# A nanobody against a YbaY family lipoprotein

The target is a YbaY family lipoprotein from Gammaproteobacteria, possibly just one domain of it.

Target sequence: MTDTTQIALNIVYSIGQAEQPAGMTVTLTDITHADKAKTVFATGANSAPSSPCAYTFNIDKSTIVFGNQYQVTVNVKTDAGTQYQDTRTFSLVADNDAHVFGLKLSRQ

Starting nanobody: EVKLVESGGGLVQPGGSLRLSCAASGSNFILEYMGWYRQTPGKQRDLVADISSGGKTDYGDSVKGRFTISRDNTKNTVYLQMNSLKPEDTAVYYCYGFGHFSPIYWGQGTQVTVSS

Predicted starting complex, target first:
């Protein structure tokens, strides 16, 4: 417990009436060195929660460097294959217990 | 502490119009997105419309062409003009807003009833 930091995402998206959410992926990538980006968290599911939703995950502090630049990306794929995505860039600050982001997913 | 205060709900006949307003207070910054969800009993909340601080709009399919969202960033206020109202639009309308580094804030909701 003491070795983790929390990321909390507030996710908003709107899909067409003829489509249903079918999957969601969340990635967190260290982008401090643009040509050496490193994924430090990734997950995927064959379903996605209804919008609006909260998605919370914990990261082992051993896998991150406080002060580095990180990018979180959320992608929702529908049963029609349409993708909705948003990305947020931030620095992780030491001694914060949680980092909260609001994401409005856009059709890709 | 951000608070969202809705106004403008009520009872209206089919084909009528209503205008909802929602003002954000207690914020030192402009919320990036503001808008409305609505909920009918027994159903999940549906996005009605939202608008970015830059004026980019998004509408739910069932209201597109009938509802218009706008905002006044100087008053931190969002407006929803609802025209050609149908019984299916009957719901509690919840104002919401959020920024890039914030939780989603919700109003208490205002009832809109479309009935003959």
């Amino acid at each position: 417990m003491t070795d983790t930091t929390q990321i909390a995402l507030n996710i908003v998206y709107s899909i067409g009436q003829a489509e249903q959410p079918a999957g969601m992926t969340v990635t967190l990538t260290d982008i401090t060195h643009a040509d050496k980006a490193k994924t430090v968290f990734a997950t995927g599911a064959n379903s996605a929660p209804s919008s609006p939703c909260a998605y919370t995950f914990n990261i082992d502090k051993s896998t991150i460097v406080f002060g580095n630049q990180y990018q979180v990306t959320v992608n929702v794929k529908t049963d029609a294959g349409t993708q909705y995505q948003d990305t947020r860039t931030f620095s992780l600050v030491a001694d914060n217990d949680a980092h909260v982001f609001g994401l409005k997913l856009s059709r890709q | 502490e951000v608070k969202l205060v809705e106004s403008g709900g009520g009872l209206v006949q089919p084909g009528g119009s209503l205008r909802l307003s929602c003002a954000a207070s207690g914020s030192n910054f402009i919320l990036e997105y503001m808008g409305w969800y609505r909920q009918t009993p027994g159903k999940q909340r549906d996005l009605v419309a939202d608008i970015s601080s830059g004026g980019k709009t998004d509408y739910g399919d069932s209201v597109k062409g009938r509802f218009t969202i706008s905002r006044d960033n100087t008053k931190n206020t969002v407006y929803l003009q609802m025209n050609s109202l149908k019984p299916e639009d009957t719901a509690v309308y919840y104002c919401y807003g959020f920024g890039h580094f914030s939780p989603i804030y919700w109003g208490q909701g205002t009832q809109v009833t479309v009935s003959s």

The site includes target strand residues N10, V12, R88 and V100 through K104, along with loop residues such as S14, Q17 and S50 through P52. All the structures and binding effects here, however plausible, are computed rather than measured.

Numbering is sequential along each chain, with no antibody scheme, and residues are the binder's unless marked as the target's. Each round mutates the template, meaning the best design so far.

## The CDR3 edge

Q: How does S102->E alter the interaction with the target?

A: It is predicted to diminish it. S102, in CDR3, only grazes target N10, V100, F101 and G102, and glutamate keeps just the first two. It may bring a charge with no partner to offset it.

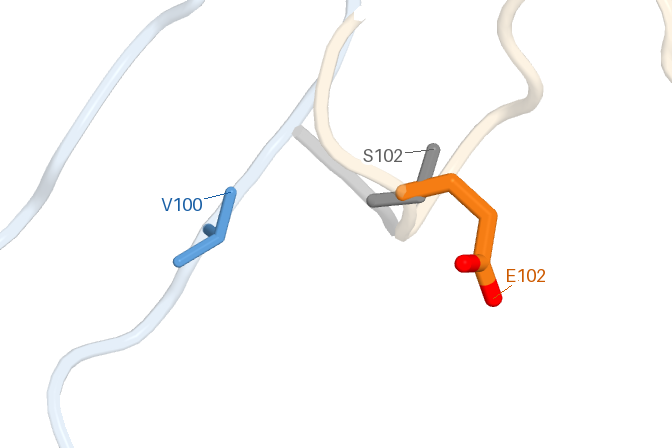
S102->E beside target V100, with the old side chain in gray, the new one in orange and target residues in blue. Throughout, dashed lines are the polar contacts of just the one model drawn; a bond that most other predictions lack is treated as absent in the text.

## Around target K104 and V12

Q: What is the expected binding outcome of Y33->F with P103->V?

A: Probably much diminished binding. Y33, in CDR1, packs against target K104, while P103, in CDR3, brushes target N10 and V100. The variant has no reliable modelled pose. Either the lost hydroxyl or the lost proline rigidity could be responsible.

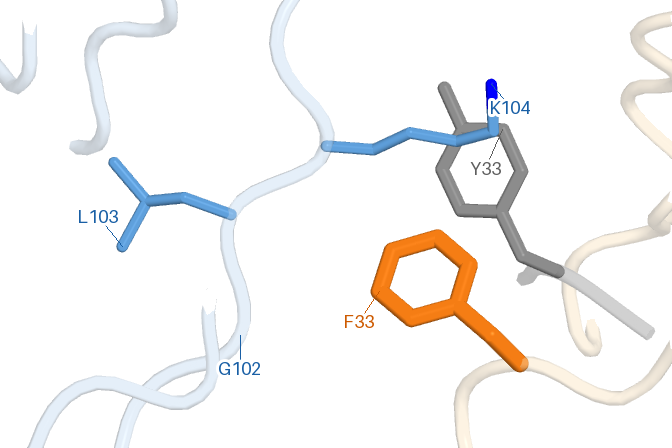
Y33->F near target G102, L103 and K104.

Q: How do Y33->D and Y96->I rate as modifications?

A: Very harmful to binding, most likely. The rings that rest against target K104 and V12, respectively, both disappear, and no convincing complex emerges. An acid near a lysine looks attractive, but may not make up for the lost packing.

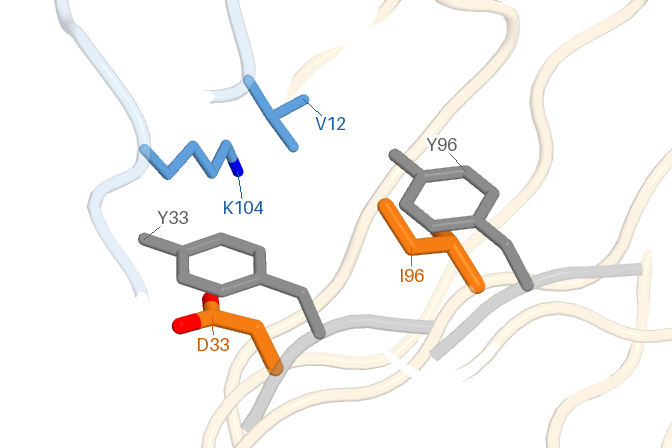
Y33->D and Y96->I with target V12 and K104.

Q: Do Y96->T and F98->L together favour binding or disfavour it?

A: They disfavour it, by prediction. In CDR3, T96 loses target V12, while L98 keeps target V12, G102 and L103 but drops target K104. I104 picks up target V12, yet framework Y37 loses target S51 and P52, and H100 loses its hydrogen bond to target R88. The disturbance seems to spread across the interface.

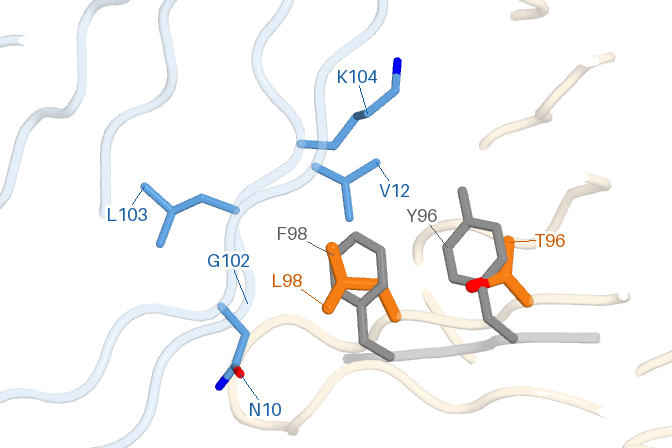
F98->L and Y96->T with target N10, V12 and G102 through K104.

Q: Does the D58->N variant hold on to the target more tightly?

A: Seemingly not; its predicted grip loosens sharply. D58, in CDR2, forms a salt bridge with target K104. Asparagine is similar in size but neutral, and the pose becomes uncertain, suggesting that the charge matters.

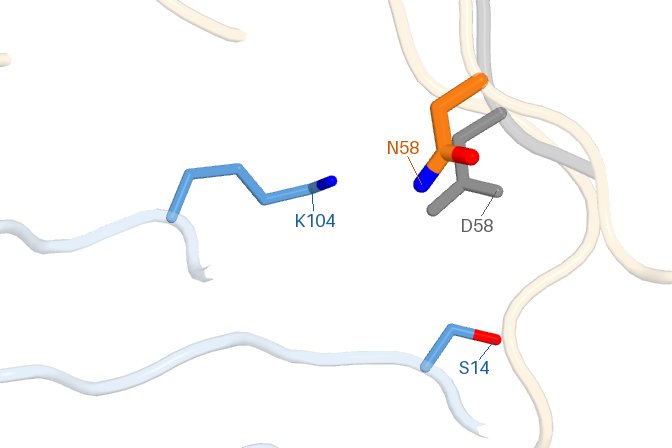
D58->N near target S14 and K104.

## CDR3 along the target strands

Q: How does I104->W change the interaction?

A: The modelled interaction is diminished. I104, in CDR3, packs against target N10. Tryptophan also reaches target I11, V12, P52 and C53, and D58 gains packing on target K104. The extra contacts do not explain the decline, though the bulky ring may fit awkwardly.

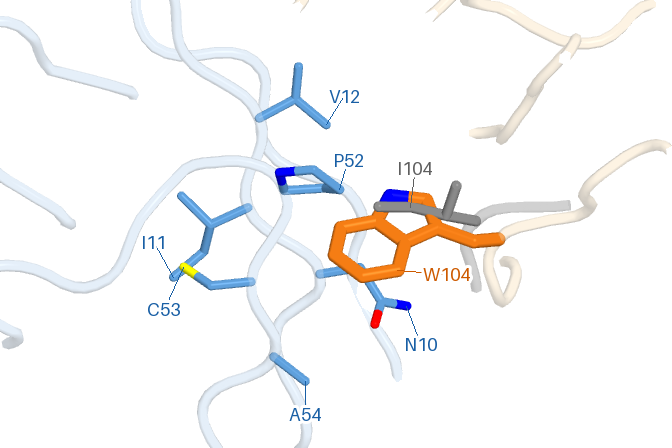
I104->W among target N10, I11, V12, P52, C53 and A54.

Q: What binding outcome is expected from F98->L with H100->D?

A: Probably improved binding, and this becomes the template. L98 keeps target V12 and G102, trading target L103 and K104 for N10. H100 hydrogen-bonds to target R88, whereas D100 forms a salt bridge with it, packs on target F101 and still bonds to the backbone of target G102. New backbone hydrogen bonds join G99 to target G102 and binder F101 to target V100. Charge pairing and closer backbone pairing plausibly help, though neither mutation is tested alone.

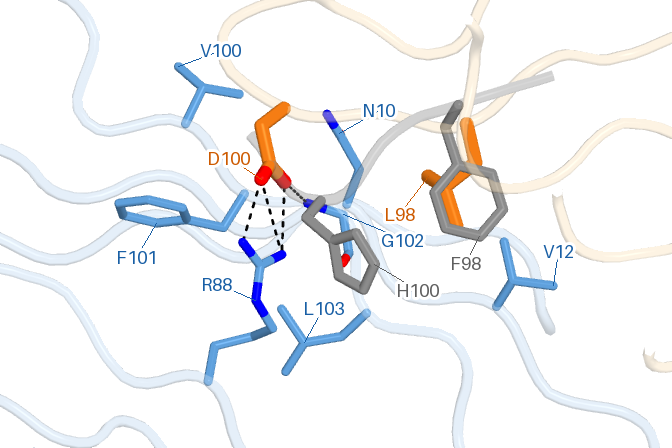
F98->L and H100->D with target N10, V12, R88 and V100 through L103.

Q: How do L98->E and D100->E rate?

A: Most likely very harmful to binding, with no dependable pose. The first puts a charge against hydrophobic target V12, which is probably costly. The second keeps the acid facing target R88 but lengthens it.

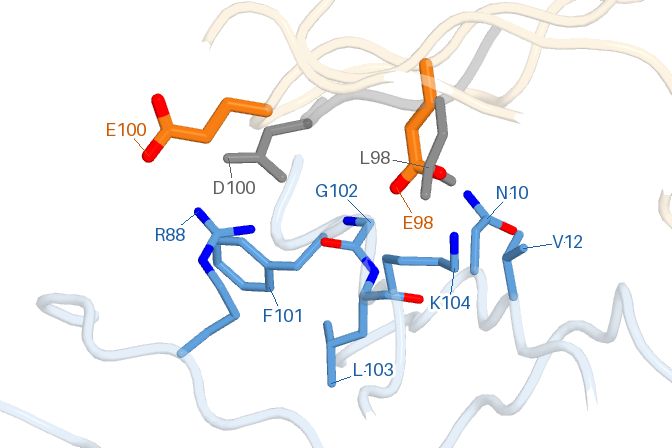
L98->E and D100->E laid onto the earlier pose, near target N10, V12, R88 and F101 through K104.

Q: Does E32->P with F101->G favour binding?

A: It is predicted to, and both mutations join the template. Position 32, in CDR1, has no consistent target contact before or after. G101 gives up packing on target A98 and F101 but keeps the backbone bond to target V100. Contacts do not explain the gain; proline might steady CDR1, or glycine might relax CDR3.

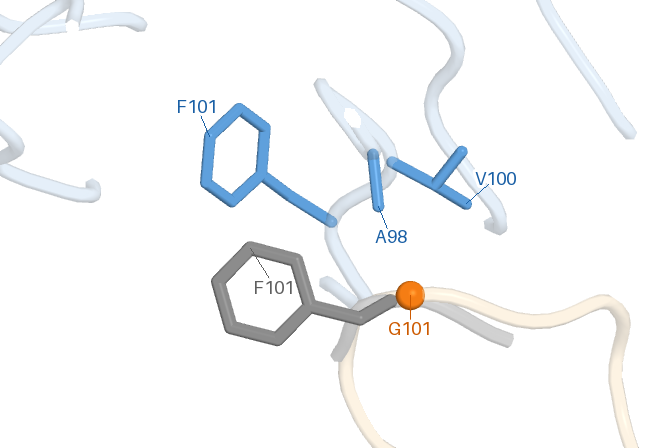
F101->G beside target A98, V100 and F101.

Q: Does the variant with S102->T and I104->T hold on more tightly?

A: Seemingly not; its modelled grip loosens. Position 102 keeps the backbone hydrogen bond it now makes with target N10. I104 packs on target N10 and P52, but threonine only skims the former. Although Y37 gains target V12, the lost hydrophobic packing is a plausible cause.

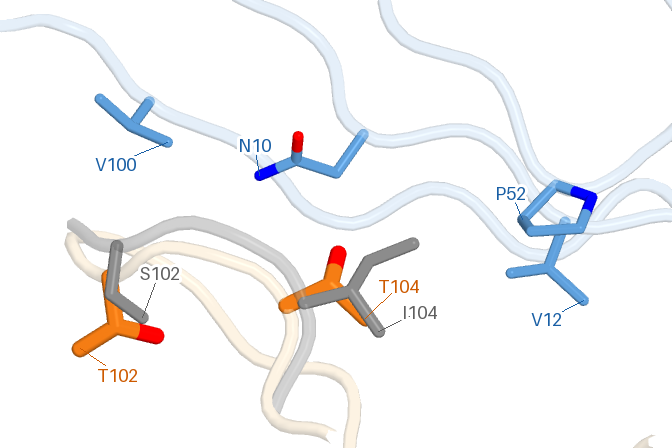
S102->T and I104->T with target N10, V12, P52 and V100.

Q: How do D100->E and G101->F alter the interaction?

A: They diminish it, in the prediction. E100 keeps hydrogen bonds to target R88 and G102 but loses the salt bridge. Binder F101 packs on target F101 while losing the backbone bond to target V100. D50 and L98 also lose packing on target K104 and N10, respectively. The larger side chains may push the loop out of place.

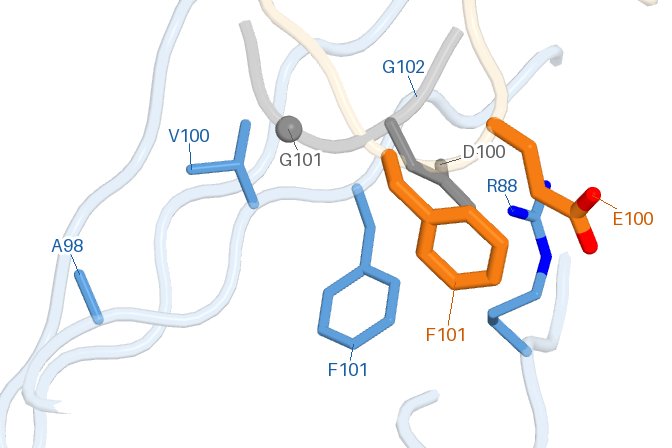
D100->E and G101->F with target R88, A98 and V100 through G102.

## The CDR2 acids and the CDR3 backbone

Q: What is the expected outcome of D50->V with G101->L?

A: Probably far weaker binding, with no trustworthy pose. D50, in CDR2, packs on target K104 and forms a salt bridge that valine cannot make. Leucine also adds bulk where G101 bonds to target V100, so either change could contribute.

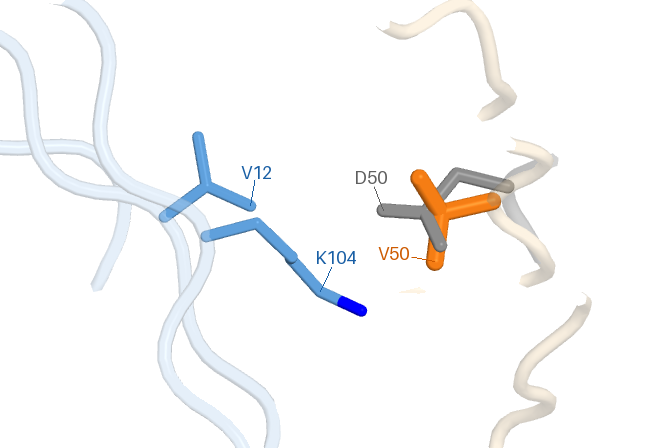
D50->V laid onto the earlier pose, near target V12 and K104.

Q: How do D58->Y and G99->S rate?

A: Very harmful to binding, most likely, and the pose is again unresolved. Tyrosine removes a salt bridge to target K104, while serine alters a residue whose backbone bonds to target G102. Given D58->N, the lost charge may be explanation enough.

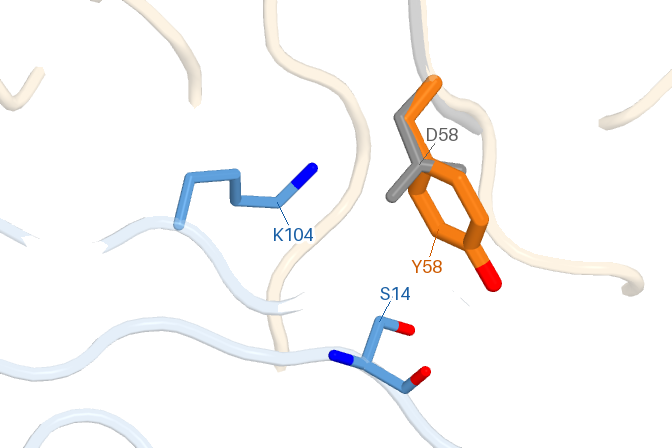
D58->Y laid onto the earlier pose, near target S14 and K104.

## The patch around target V12 and G102

Q: Do L98->Y and G99->L favour binding or disfavour it?

A: They are predicted to disfavour it strongly, leaving no credible pose. L98 sits against target N10, V12 and G102, where a larger ring with a polar tip may fit poorly. Its effect cannot be separated from replacing G99, the backbone partner of target G102.

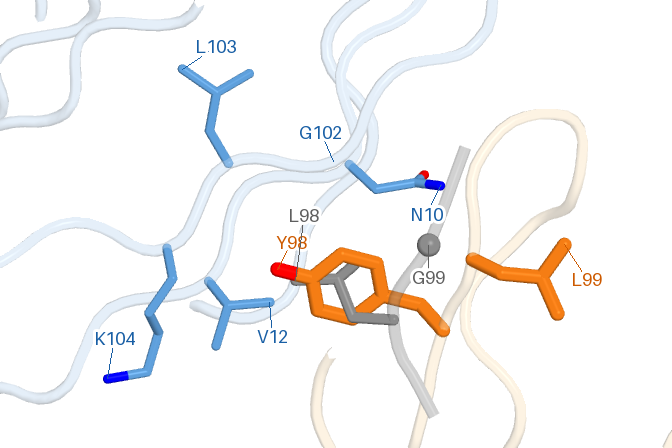
L98->Y and G99->L with target N10, V12 and G102 through K104.

Q: Does the Y96->T variant hold on more tightly?

A: Seemingly not; its computed grip loosens greatly. T96 loses target V12, and Y37 again loses target S51 and P52. New contacts from Y33 to target D86, D61 to target R107 and I104 to target V12 suggest a shifted binder. With this mutation isolated, the tyrosine appears important for seating the interface.

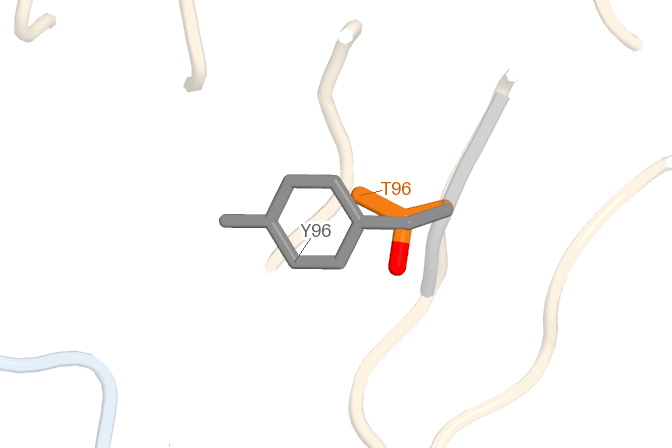
Y96->T with the old binder laid onto the new pose, and no target residue close enough to draw.

Q: How do L98->F and G101->F alter the interaction?

A: Restoring both phenylalanines is predicted to diminish it. F98 keeps target V12 and G102 and swaps target N10 for K104. Binder F101 adds packing on target F101 and retains the backbone bond to target V100. The contacts offer no clear cause, though the loop may prefer less bulk at these positions.

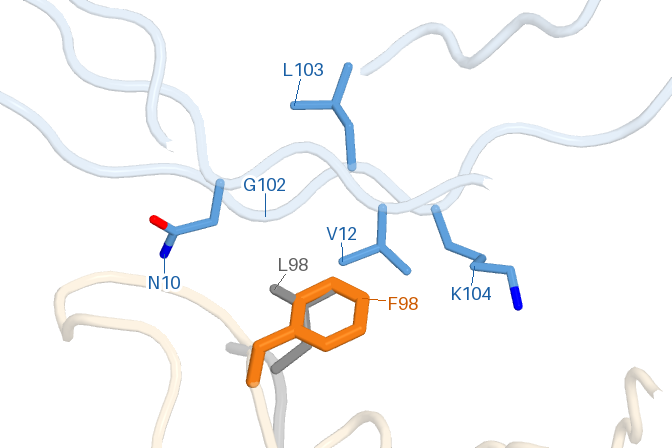
L98->F with target N10, V12 and G102 through K104.

Q: What is the expected binding outcome of G99->R?

A: Probably improved binding, so R99 enters the template. Glycine's backbone bond to target G102 is lost, and arginine only grazes target F101 and G102. Framework D61 gains packing on target G16. These changes hardly explain the gain, but position 99 evidently need not be glycine.

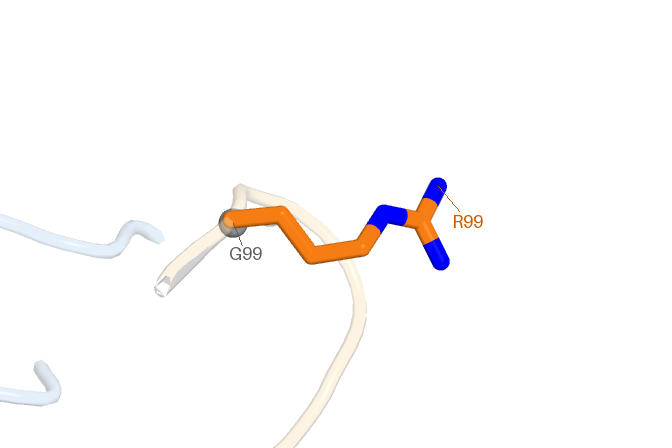
G99->R, with no target residue close enough to draw.

Q: How do Y96->Q and G101->A rate?

A: Most likely very harmful to binding, with no settled pose. Glutamine replaces the ring on target V12 with a flexible polar chain, and alanine adds a methyl group beside the backbone bond to target V100. The earlier Y96->T result makes the tyrosine the likelier suspect.

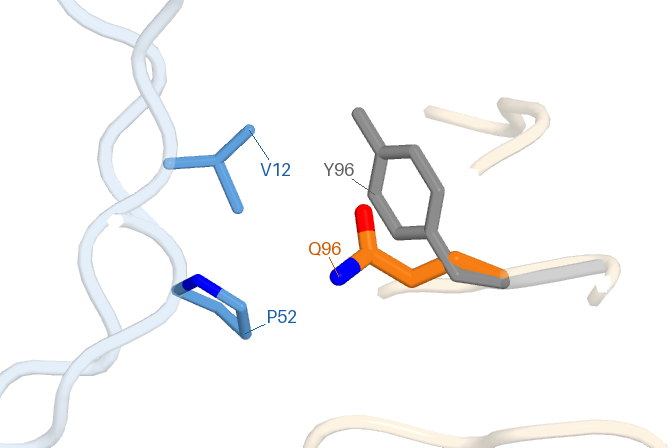
Y96->Q laid onto the earlier pose, near target V12 and P52.

## The whole interface

The best design carries E32->P, F98->L, G99->R, H100->D and F101->G. It is predicted to bind far better than the starting nanobody, with a confidently modelled interface.

Final sequence: EVKLVESGGGLVQPGGSLRLSCAASGSNFILPYMGWYRQTPGKQRDLVADISSGGKTDYGDSVKGRFTISRDNTKNTVYLQMNSLKPEDTAVYYCYGLRDGSPIYWGQGTQVTVSS

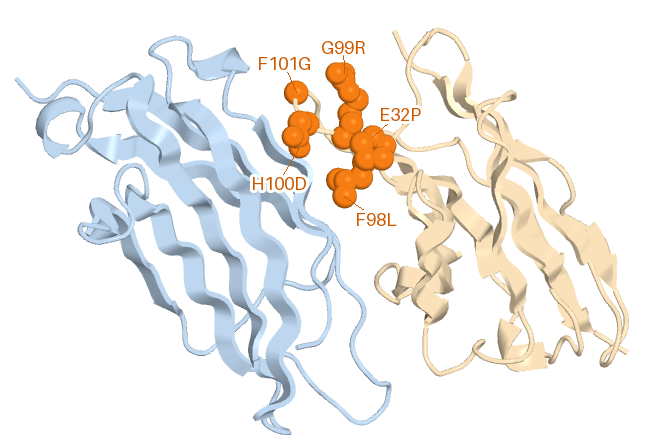
The final complex, with the target pale blue, the binder pale orange and the side chains that differ from the start as orange spheres.

The predictions favour short acids facing the target's basic residues: D50 and D58 at target K104, and D100 at target R88. Around target N10, V12 and P52 they favour well-fitted hydrophobic packing from Y96, L98 and I104. Evidence is most direct for D58, Y96 and I104, each mutated alone.

They also favour keeping Y33 against target K104 and G101 and S102 hydrogen-bonded to target V100 and N10. P32 and R99 come with predicted gains that contacts leave unexplained. Framework Y37, Q44, L47, D61 and W106 meet the target's loops, but are never mutated.

The changes to avoid, on these predictions, are neutralising the CDR2 acids, replacing the ring at 96, putting glutamate at 98, 100 or 102, and adding bulk at 101 or 104 simply to touch more of the target.